# Antibody changes against an HTH hxlR-type protein

The starting design is an antibody Fv set against an HTH hxlR-type domain-containing protein from Alphaproteobacteria. All structures and outcomes here come from computed comparisons of predicted interfaces, not from measurement.

Target: MTYQPKRAPLEPCPVEEVLSIIGGKWKARILLLTSLGHETFSALGKMLPDAPDQVLATQLKALVDDGMLTKSAPTSVNGAGARYALTTDGQSMMTLLDSISDWGMARLEAKGHGWIPPGEKAA

Starting design: VH: EVQLEQSGAELMKPGASVKISCKATGYGSSILHAEWIKQRPGHSLEWIGEIIAFLGRAYYNEKVKGKVTFTADASSNTAYMQLSSLTSEDSAVYYCARRASRREYWGQGTTLTVSS VL: DIELTQSPATLSVTPGDSVSLSCRASQSVGKGLHWYQQKSHESPRLLIKYADQLLSGIPSRFSGSGSGTDFTLSINSVETEDFGVYFCQQSKDIPKTFGGGTKLDIK

Modelled complex:
């Protein structure tokens, strides 16, 4: 028997890998908005007004580091903001998020919550 | 392939309200999202806003705030746009679209005519 | 809001001519400028995204160029199917905005 430490490392969990990439309040929202063509910091900020700019920047950096987005450099001296675009892996992640959203929506409807735009409530 | 089918033409009187539908069908249509675009005769296109089911949110152009309400029905994969307090300036063709970064789908348009 | 100014308002040409359509933004949009074609009684059709990326299925006679505030849609050797109205649209910021359009007419 080899020595076993008092605290064994946890084995990798594929689901935990996915959650580490998309977990939290903002990352799934950013990926969705990017997939819908909102690819600049300015547009994302307006679409996610509850995210402070520093938080949005941190979340975008994390998604780039995790390989979900690419960040293109500004194209002119006039400060054309960087563009964040889905990678092939990012597009694959959106397929998973579609399925997660379908499941979550069906569950909310079964609880009587229905889909509600801001300021409205389903009957 | 996603297809967007809009409700038919509407003839309305000033002061009324109207609700235009946009039903998504086809392969890959599972996330309900719709943008709404207005085009008055001889005018350019105007972005009205969008509804995003995943976020539970609707986003409106400030120019139409108070005029327009977006709703959706996930079970029928249908988005709706309601216009209230109609005036002749609301007479236009209204398009729904799903304009994602990789693919775009447009409905056929719904003609709204507001006249006394 | 970011204003897009298109010129000329109307352009009359004979099939076979080559043309350029202009779109100018009120502030920089980087490469976030897109070109649509709309034929009579039809929905708009996306031709070019991000200034210069031609969509699949669009004829190679169409091309786009520019960045920042000045953009051009070029059509080499116009064909009869190309007549209609062309709009530019920016995606840098919300609200998304469209130019006033350029009508491409047969001479």
């Amino acid at each position: 028997m080899t020595y076993q430490p008092k605290r064994a490392p946890l084995e990798p969990c594929p689901v935990e890998e996915v959650l580490s990439i998309i977990g939290g309040k903002w990352k799934a929202r950013i990926l969705l908005l990017t997939s819908l063509g909102h690819e600049t910091f300015s547009a994302l900020g307006k679409m996610l007004p509850d995210a402070p700019d520093q938080v949005l920047a941190t979340q975008l950096k994390a998604l780039v580091d995790d390989g979900m987005l690419t960040k293109s450099a500004p194209t002119s001296v006039n400060g054309a903001g960087a563009r964040y675009a889905l990678t092939t892996d990012g597009q694959s992640m959106m397929t998973l998020l579609d399925s997660i959203s379908d499941w979550g929506m069906a569950r909310l409807e079964a609880k009587g919550h229905g889909w509600i735009p801001p300021g409205e409530k389903a009957a | 392939e996603v297809q967007l089918e809009q409700s038919g033409a509407e003839l309305m009187k000033p002061g009324a309200s109207v609700k235009i539908s946009c039903k998504a069908t086809g392969y890959g249509s599972s996330i309900l999202h719709a943008e709404w675009i207005k085009q008055r005769p001889g005018h350019s296109l105007e972005w009205i806003g969008e509804i995003i089911a995943f976020l539970g949110r609707a986003y409106y152009n400030e120019k139409v705030k108070g005029k327009v309400t977006f709703t959706a029905d996930a079970s029928s994969n249908t988005a709706y746009m309601q216009l209230s307090s109609l005036t002749s300036e609301d007479s236009a063709v209204y398009y729904c679209a799903r304009r994602a970064s990789r693919r775009e789908y447009w409905g056929q348009g719904t003609t709204l005519t507001v006249s006394s | 809001d970011i204003e897009l100014t298109q010129s000329p308002a109307t352009l009359s040409v004979t099939p076979g001519d080559s043309v350029s359509l202009s779109c100018r933004a009120s502030q920089s949009v980087g490469k976030g400028l897109h070109w649509y074609q709309q034929k009579s009684h039809e929905s708009p059709r996306l031709l070019i995204k991000y200034a210069d990326q031609l969509l699949s299925g669009i004829p190679s006679r169409f091309s786009g160029s520019g960045s920042g505030t000045d953009f051009t849609l070029s059509i080499n050797s116009v064909e009869t199917e190309d007549f209609g109205v062309y709009f530019c649209q920016q995606s840098k910021d919300i609200p998304k905005t469209f130019g006033g359009g350029t009508k491409l007419d047969i001479k």

Numbering runs sequentially along each chain. Antibody residues are marked heavy or light, and all others belong to the target.

Heavy Ile52, Phe54 and Leu55 in CDR-H2 cover the helix bearing Leu32, Leu33 and Leu36, while CDR-H3 meets Ser35. CDR-L3 lies along Thr40, Ser42, Lys46 and Met47, and light Tyr50 in CDR-L2 reaches Glu39 and Arg83.

## Trial 1: heavy isoleucine 52 to threonine, light serine 91 to leucine

Computed binding goes down sharply, with no reliable pose. Heavy Ile52 rests on Leu32 and Leu36, which a smaller, polar threonine may cover poorly. Leucine also adds bulk where light Ser91 only grazes Gly37.

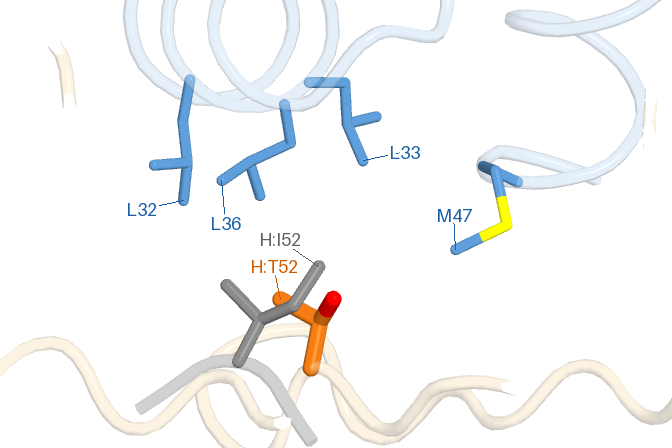
Heavy isoleucine 52 to threonine near Leu32 and Leu36, with the old side chain gray, the new orange and the target blue. Each close-up shows one of several predicted models, with close polar atoms joined by dashes; some don't hold up in repeat predictions, and the text doesn't count them.

## Trial 2: heavy leucine 55 to valine, light aspartate 93 to threonine

The variant ranks far worse and cannot be placed confidently. Valine shortens the side chain lying against Arg29 and Leu33, and threonine removes the charge pairing light Asp93 with Lys46. Either could be responsible.

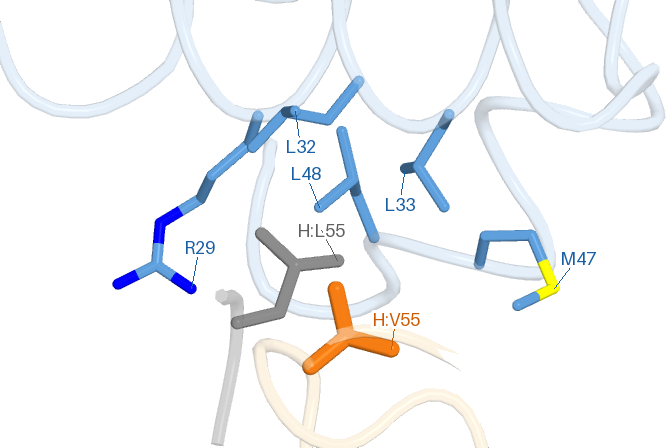
Heavy leucine 55 to valine near Arg29, Leu32 and Leu33.

## Trial 3: heavy histidine 33 to asparagine, alanine 100 to arginine and serine 101 to leucine; light isoleucine 94 to leucine

Predicted affinity rises, and this becomes the current lead. Where alanine barely reached, heavy Arg100 lies along Ser35 and Leu36, hydrogen-bonds to Ser35 and forms a salt bridge with Asp98. Heavy Leu101 keeps the backbone bond to Ser35 and adds packing there. Light Leu94 extends to Ala43, and heavy Asn33 stays on Leu36.

Heavy Tyr59 loses its bond to the Met47 backbone. The arginine plausibly outweighs such losses, but its contribution is not isolated.

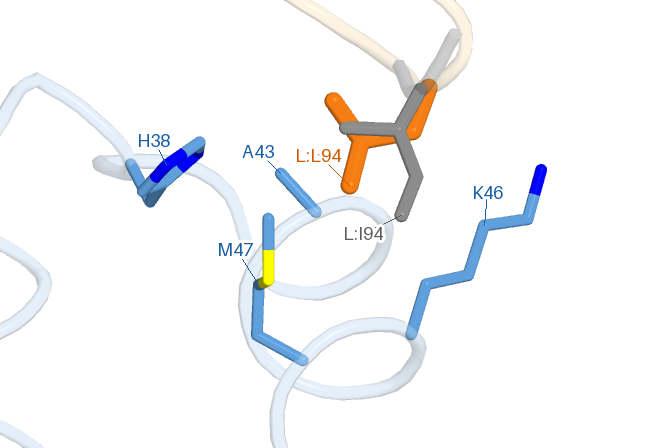
Light isoleucine 94 to leucine near Ala43, Lys46 and Met47.

## Trial 4: heavy isoleucine 52 to glutamate and leucine 55 to proline; light tyrosine 50 to glutamate and aspartate 93 to isoleucine

This design is predicted to bind far worse, without a dependable pose. In the lead's arrangement, heavy Glu52 would put charge against Leu36 and Met47, and light Glu50 would face the like-charged Glu39. Proline constrains CDR-H2, and light Ile93 cannot pair with Lys46.

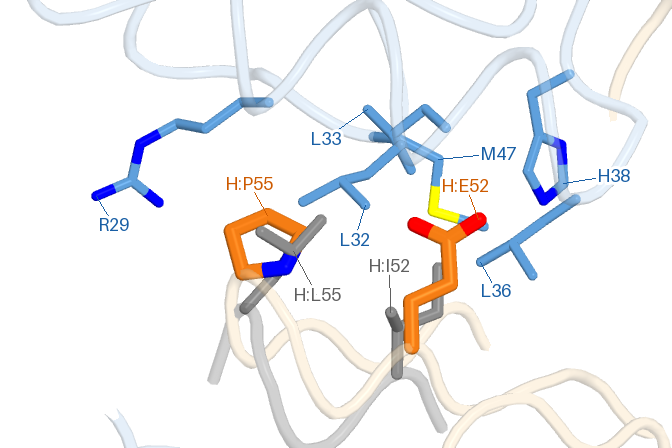
Heavy isoleucine 52 to glutamate and leucine 55 to proline, overlaid on the lead's pose near Leu33, Leu36 and Met47.

## Trial 5: heavy leucine 55 to aspartate and arginine 99 to aspartate

By the model, binding is far less likely, and placement is uncertain. Aspartate would be a poor partner for heavy Leu55's neighbour Leu33, even with Arg29 nearby. Heavy Arg99 only skims Ser35 through Gly37, so contacts say little about its charge reversal.

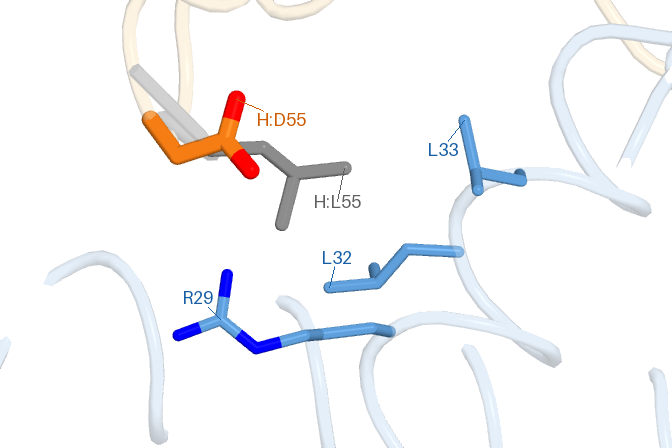
Heavy leucine 55 to aspartate, overlaid on the lead's pose near Arg29 and Leu33.

## Trial 6: heavy leucine 55 to aspartate and arginine 100 to tyrosine

The pair ranks far worse and yields no trustworthy pose. Charge again replaces the leucine beside Leu33, and tyrosine cannot reproduce heavy Arg100's salt bridge with Asp98.

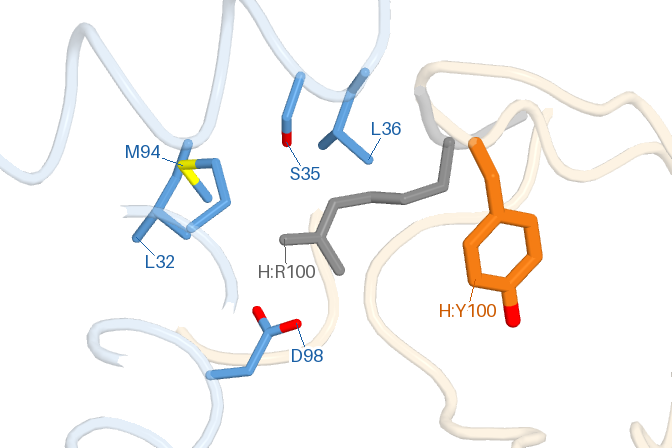
Heavy arginine 100 to tyrosine, overlaid on the lead's pose near Ser35 and Asp98.

## Trial 7: heavy arginine 100 to isoleucine and arginine 102 to histidine; light tyrosine 50 to glutamate and aspartate 93 to phenylalanine

Predicted affinity falls steeply, leaving the pose unresolved. The changes remove the charged partners of Asp98 and Lys46 and the ring against Arg83, all plausible costs. Heavy Arg102 has only a glancing contact with Gln91 to lose.

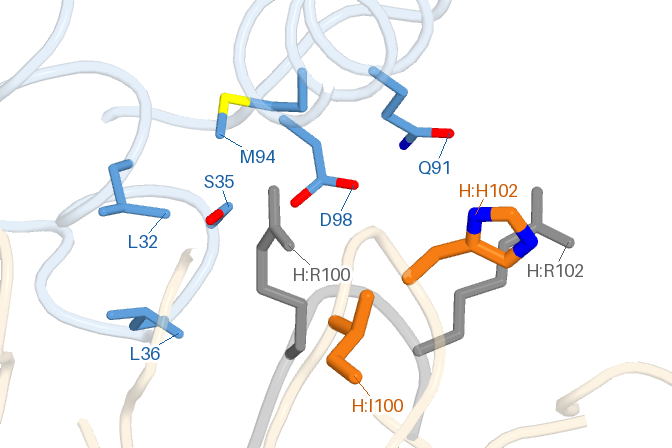
Heavy arginine 100 to isoleucine and arginine 102 to histidine near Ser35, Gln91 and Asp98.

## Trial 8: heavy arginine 57 to tyrosine and arginine 100 to leucine

Computed binding goes far down, with no convincing placement. Heavy Arg57 simply leans on Pro49, so heavy Arg100 seems the larger loss: leucine offers neither a side-chain bond to Ser35 nor a charge for Asp98.

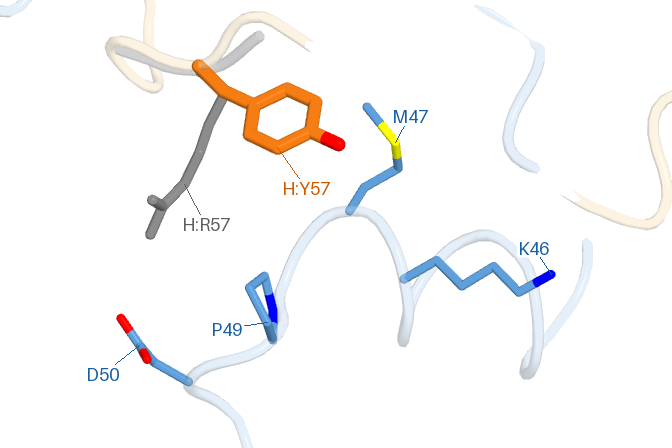
Heavy arginine 57 to tyrosine near Lys46, Pro49 and Asp50.

## Trial 9: heavy glycine 56 to asparagine, light lysine 96 to arginine

The design ranks better and becomes the current lead. Glycine only brushed Pro117 and Pro118, whereas heavy Asn56 hydrogen-bonds to the Ile116 backbone. Lysine barely met His38, but light Arg96 bonds to it and to the backbone of Leu36 and Gly37. Arginine's several donors suit exposed carbonyls at a helix end, though either change may supply the gain.

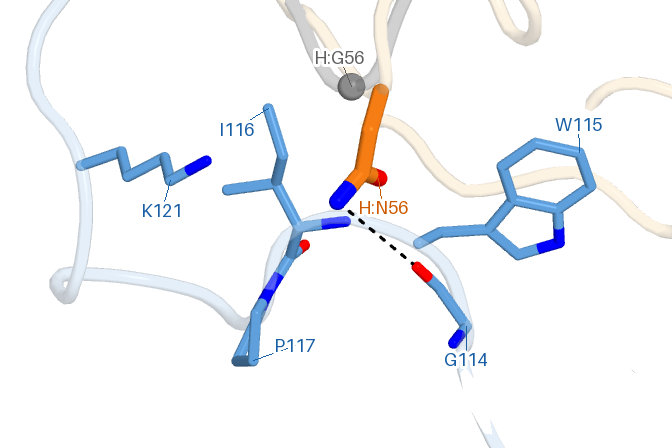
Heavy glycine 56 to asparagine near Trp115, Ile116 and Pro117.

## Trial 10: heavy tyrosine 59 to arginine and leucine 101 to glutamine

The model finds this variant far less likely to bind and settles on no firm pose. Heavy Tyr59 covers Lys46 and Met47, where arginine could meet repulsion. Glutamine makes heavy Leu101's contact with the greasy Met94 more polar.

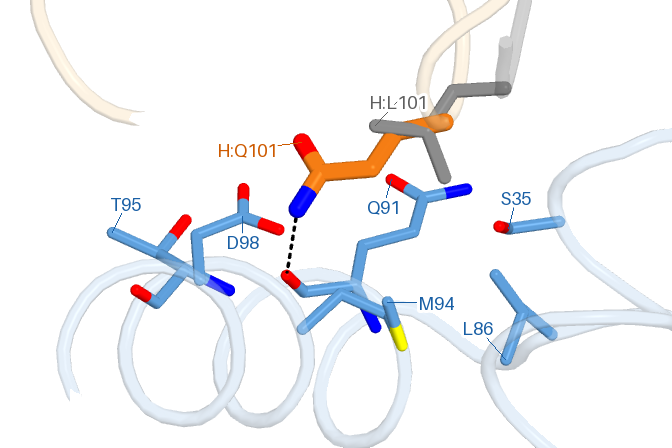
Heavy leucine 101 to glutamine near Ser35 and Met94.

## Trial 11: heavy phenylalanine 54 to asparagine and leucine 55 to isoleucine

Predicted affinity falls a long way, and the antibody sits differently. The original pair covers Arg29, Leu32, Leu33 and the target's Ser101. Now heavy Asn54 grazes Trp103 and Ala106, and heavy Ile55 rests on Ala106. Losing the ring and altering the branching may together release this hydrophobic anchor.

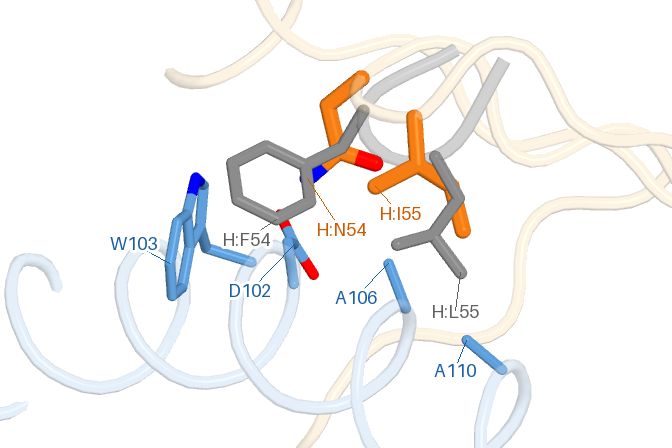
Heavy phenylalanine 54 to asparagine and leucine 55 to isoleucine near Trp103 and Ala106, with the lead overlaid on the variant's pose.

## Trial 12: heavy serine 30 to threonine, isoleucine 31 to valine, arginine 57 to tyrosine and arginine 100 to asparagine

This combination ranks worse. Heavy Asn100 barely reaches Ser35 and gives up the Asp98 salt bridge. In CDR-H1, heavy Val31 loses isoleucine's packing on Asp98 and the target's Ser101, and heavy Thr30 keeps a bond to Asp102 but drops the backbone one. Heavy Tyr57 still bonds to the Lys46 backbone and adds Met47, so the shortened side chains look the likelier cause.

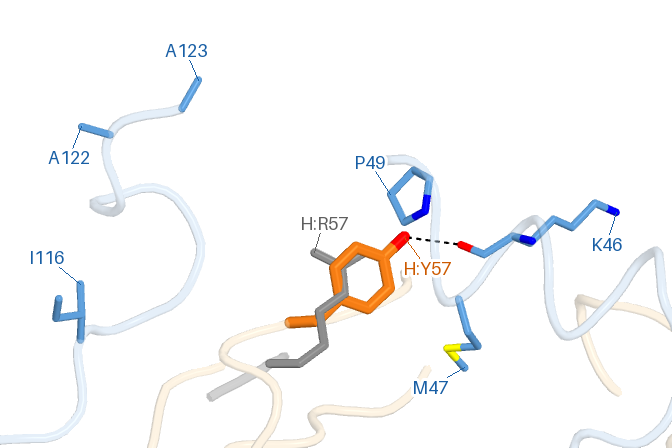
Heavy arginine 57 to tyrosine near Lys46, Met47 and Pro49.

## Trial 13: heavy glutamate 50 to tyrosine, light leucine 94 to glutamine

Computed binding goes down heavily, and no clear pose emerges. Tyrosine may crowd the spot where heavy Glu50 bonds to His38. Glutamine brings polarity to light Leu94's seat among Ala43, Lys46 and Met47.

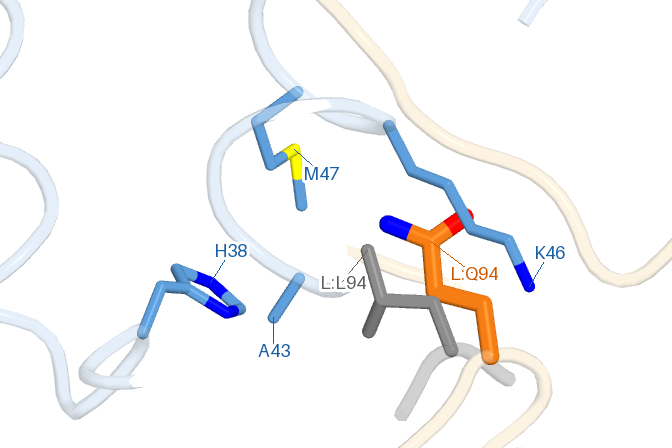
Light leucine 94 to glutamine, overlaid on the lead's pose near Ala43, Lys46 and Met47.

## Trial 14: heavy tyrosine 59 to lysine, light tyrosine 50 to glutamine

The variant is predicted to bind far worse and adopts another pose. Heavy position 59 leaves Lys46 and Met47 to brush Glu109, while light position 50 leaves Glu39 and Arg83 for Pro117. Flexible side chains may lack the broad packing surface these rings provide.

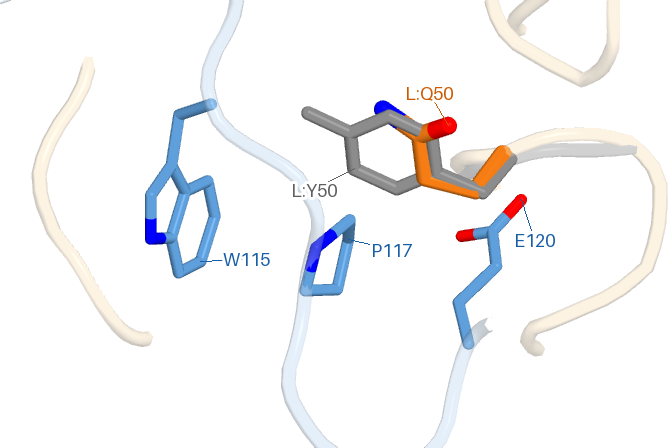
Light tyrosine 50 to glutamine near Trp115 and Pro117, with the lead overlaid on the variant's pose.

## Trial 15: heavy arginine 57 to leucine, light lysine 92 to glutamate

Predicted affinity rises, making this the current lead. Light Glu92 retains the backbone bond to Thr40, adds a bond to the Gly81 backbone and forms a salt bridge with Arg83, which lysine might have repelled. Light Ser91 also bonds to Arg83, and heavy Arg102 pairs with Glu39.

Heavy Leu57 gives up the Lys46 bond and Pro49 packing for faint contacts. That points toward the glutamate as the source of the gain, without proving it.

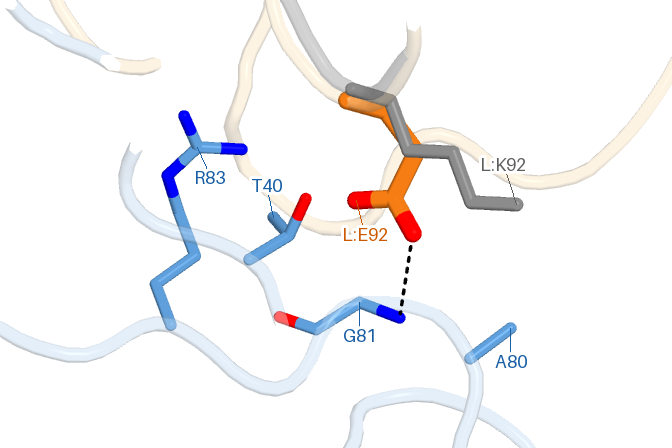
Light lysine 92 to glutamate near Thr40, Gly81 and Arg83.

## Trial 16: heavy serine 30 to threonine, alanine 53 to threonine and arginine 100 to glutamate; light glutamate 92 to tyrosine

The design ranks worse. Heavy Glu100 scarcely touches Ser35 and cannot pair with Asp98. Light Tyr92 keeps both hydrogen bonds and packs against Thr40 and Ala80, but loses the Arg83 salt bridge. Heavy Leu101's bond to Ser35 and heavy Arg102's pairing with Glu39 also disappear. The threonines' added packing on Asp102 and Trp115 apparently does not compensate.

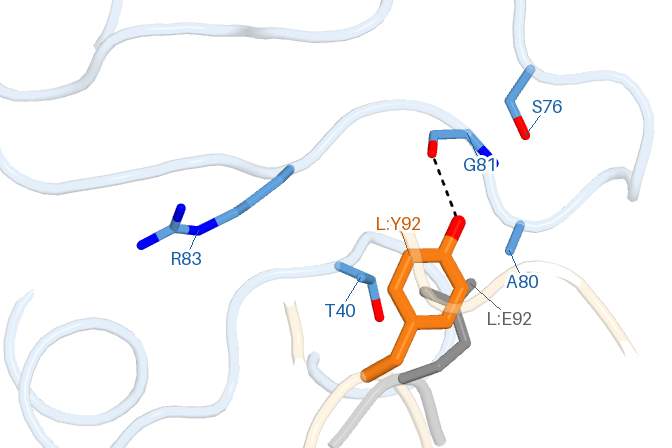
Light glutamate 92 to tyrosine near Thr40, Ala80 and Arg83.

## Trial 17: light aspartate 52 to serine and glutamine 53 to glutamate

Computed binding is essentially unchanged, and the current lead stays. Neither CDR-L2 position makes steady contact with the target before or after.

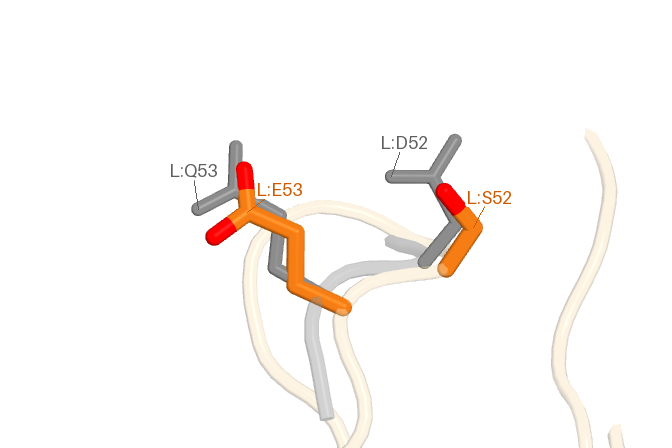
Light aspartate 52 to serine and glutamine 53 to glutamate, with no target residue close enough to show.

## The resulting design

The best design is the lead from trial 15, which also carries the changes from trials 3 and 9. It ranks far better than the start, and its interface is confidently predicted.

Final design: VH: EVQLEQSGAELMKPGASVKISCKATGYGSSILNAEWIKQRPGHSLEWIGEIIAFLNLAYYNEKVKGKVTFTADASSNTAYMQLSSLTSEDSAVYYCARRRLRREYWGQGTTLTVSS VL: DIELTQSPATLSVTPGDSVSLSCRASQSVGKGLHWYQQKSHESPRLLIKYADQLLSGIPSRFSGSGSGTDFTLSINSVETEDFGVYFCQQSEDLPRTFGGGTKLDIK

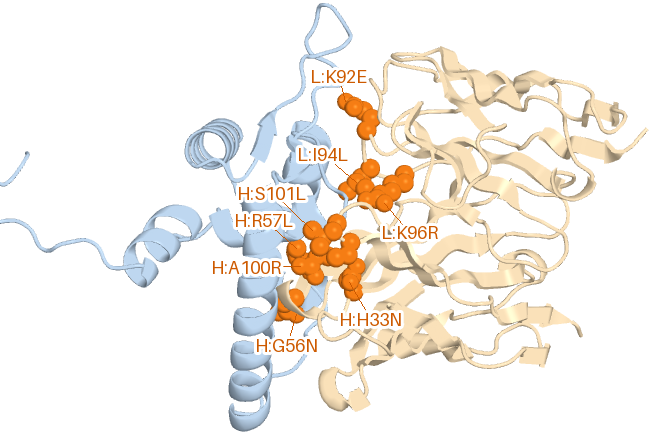
The final complex, with the target pale blue, the antibody pale orange and changed side chains as orange spheres.

## What this target wants

The predictions favor a hydrophobic center with matched charges around it, though no trial isolates a single change. Heavy Ile52, Phe54 and Leu55 cover Leu32, Leu33 and Leu36. Heavy Tyr59 and light Leu94 cover Met47, and heavy Leu101 meets Met94.

Around them, the favored pairings are heavy Arg100 with Asp98, heavy Arg102 with Glu39, light Glu92 with Arg83 and light Asp93 with Lys46. Hydrogen bonds run from heavy Glu50 to His38, light Tyr50 to Glu39 and light Arg96 to the Leu36 and Gly37 backbone.

The predictions argue against shrinking the hydrophobic anchors, making them polar or removing those charges. Every variant that replaces heavy Leu55, heavy Arg100, light Tyr50 or light Asp93 ranks worse, even with conservative substitutes at heavy 55. Heavy position 57 and light positions 52 and 53 appear more tolerant.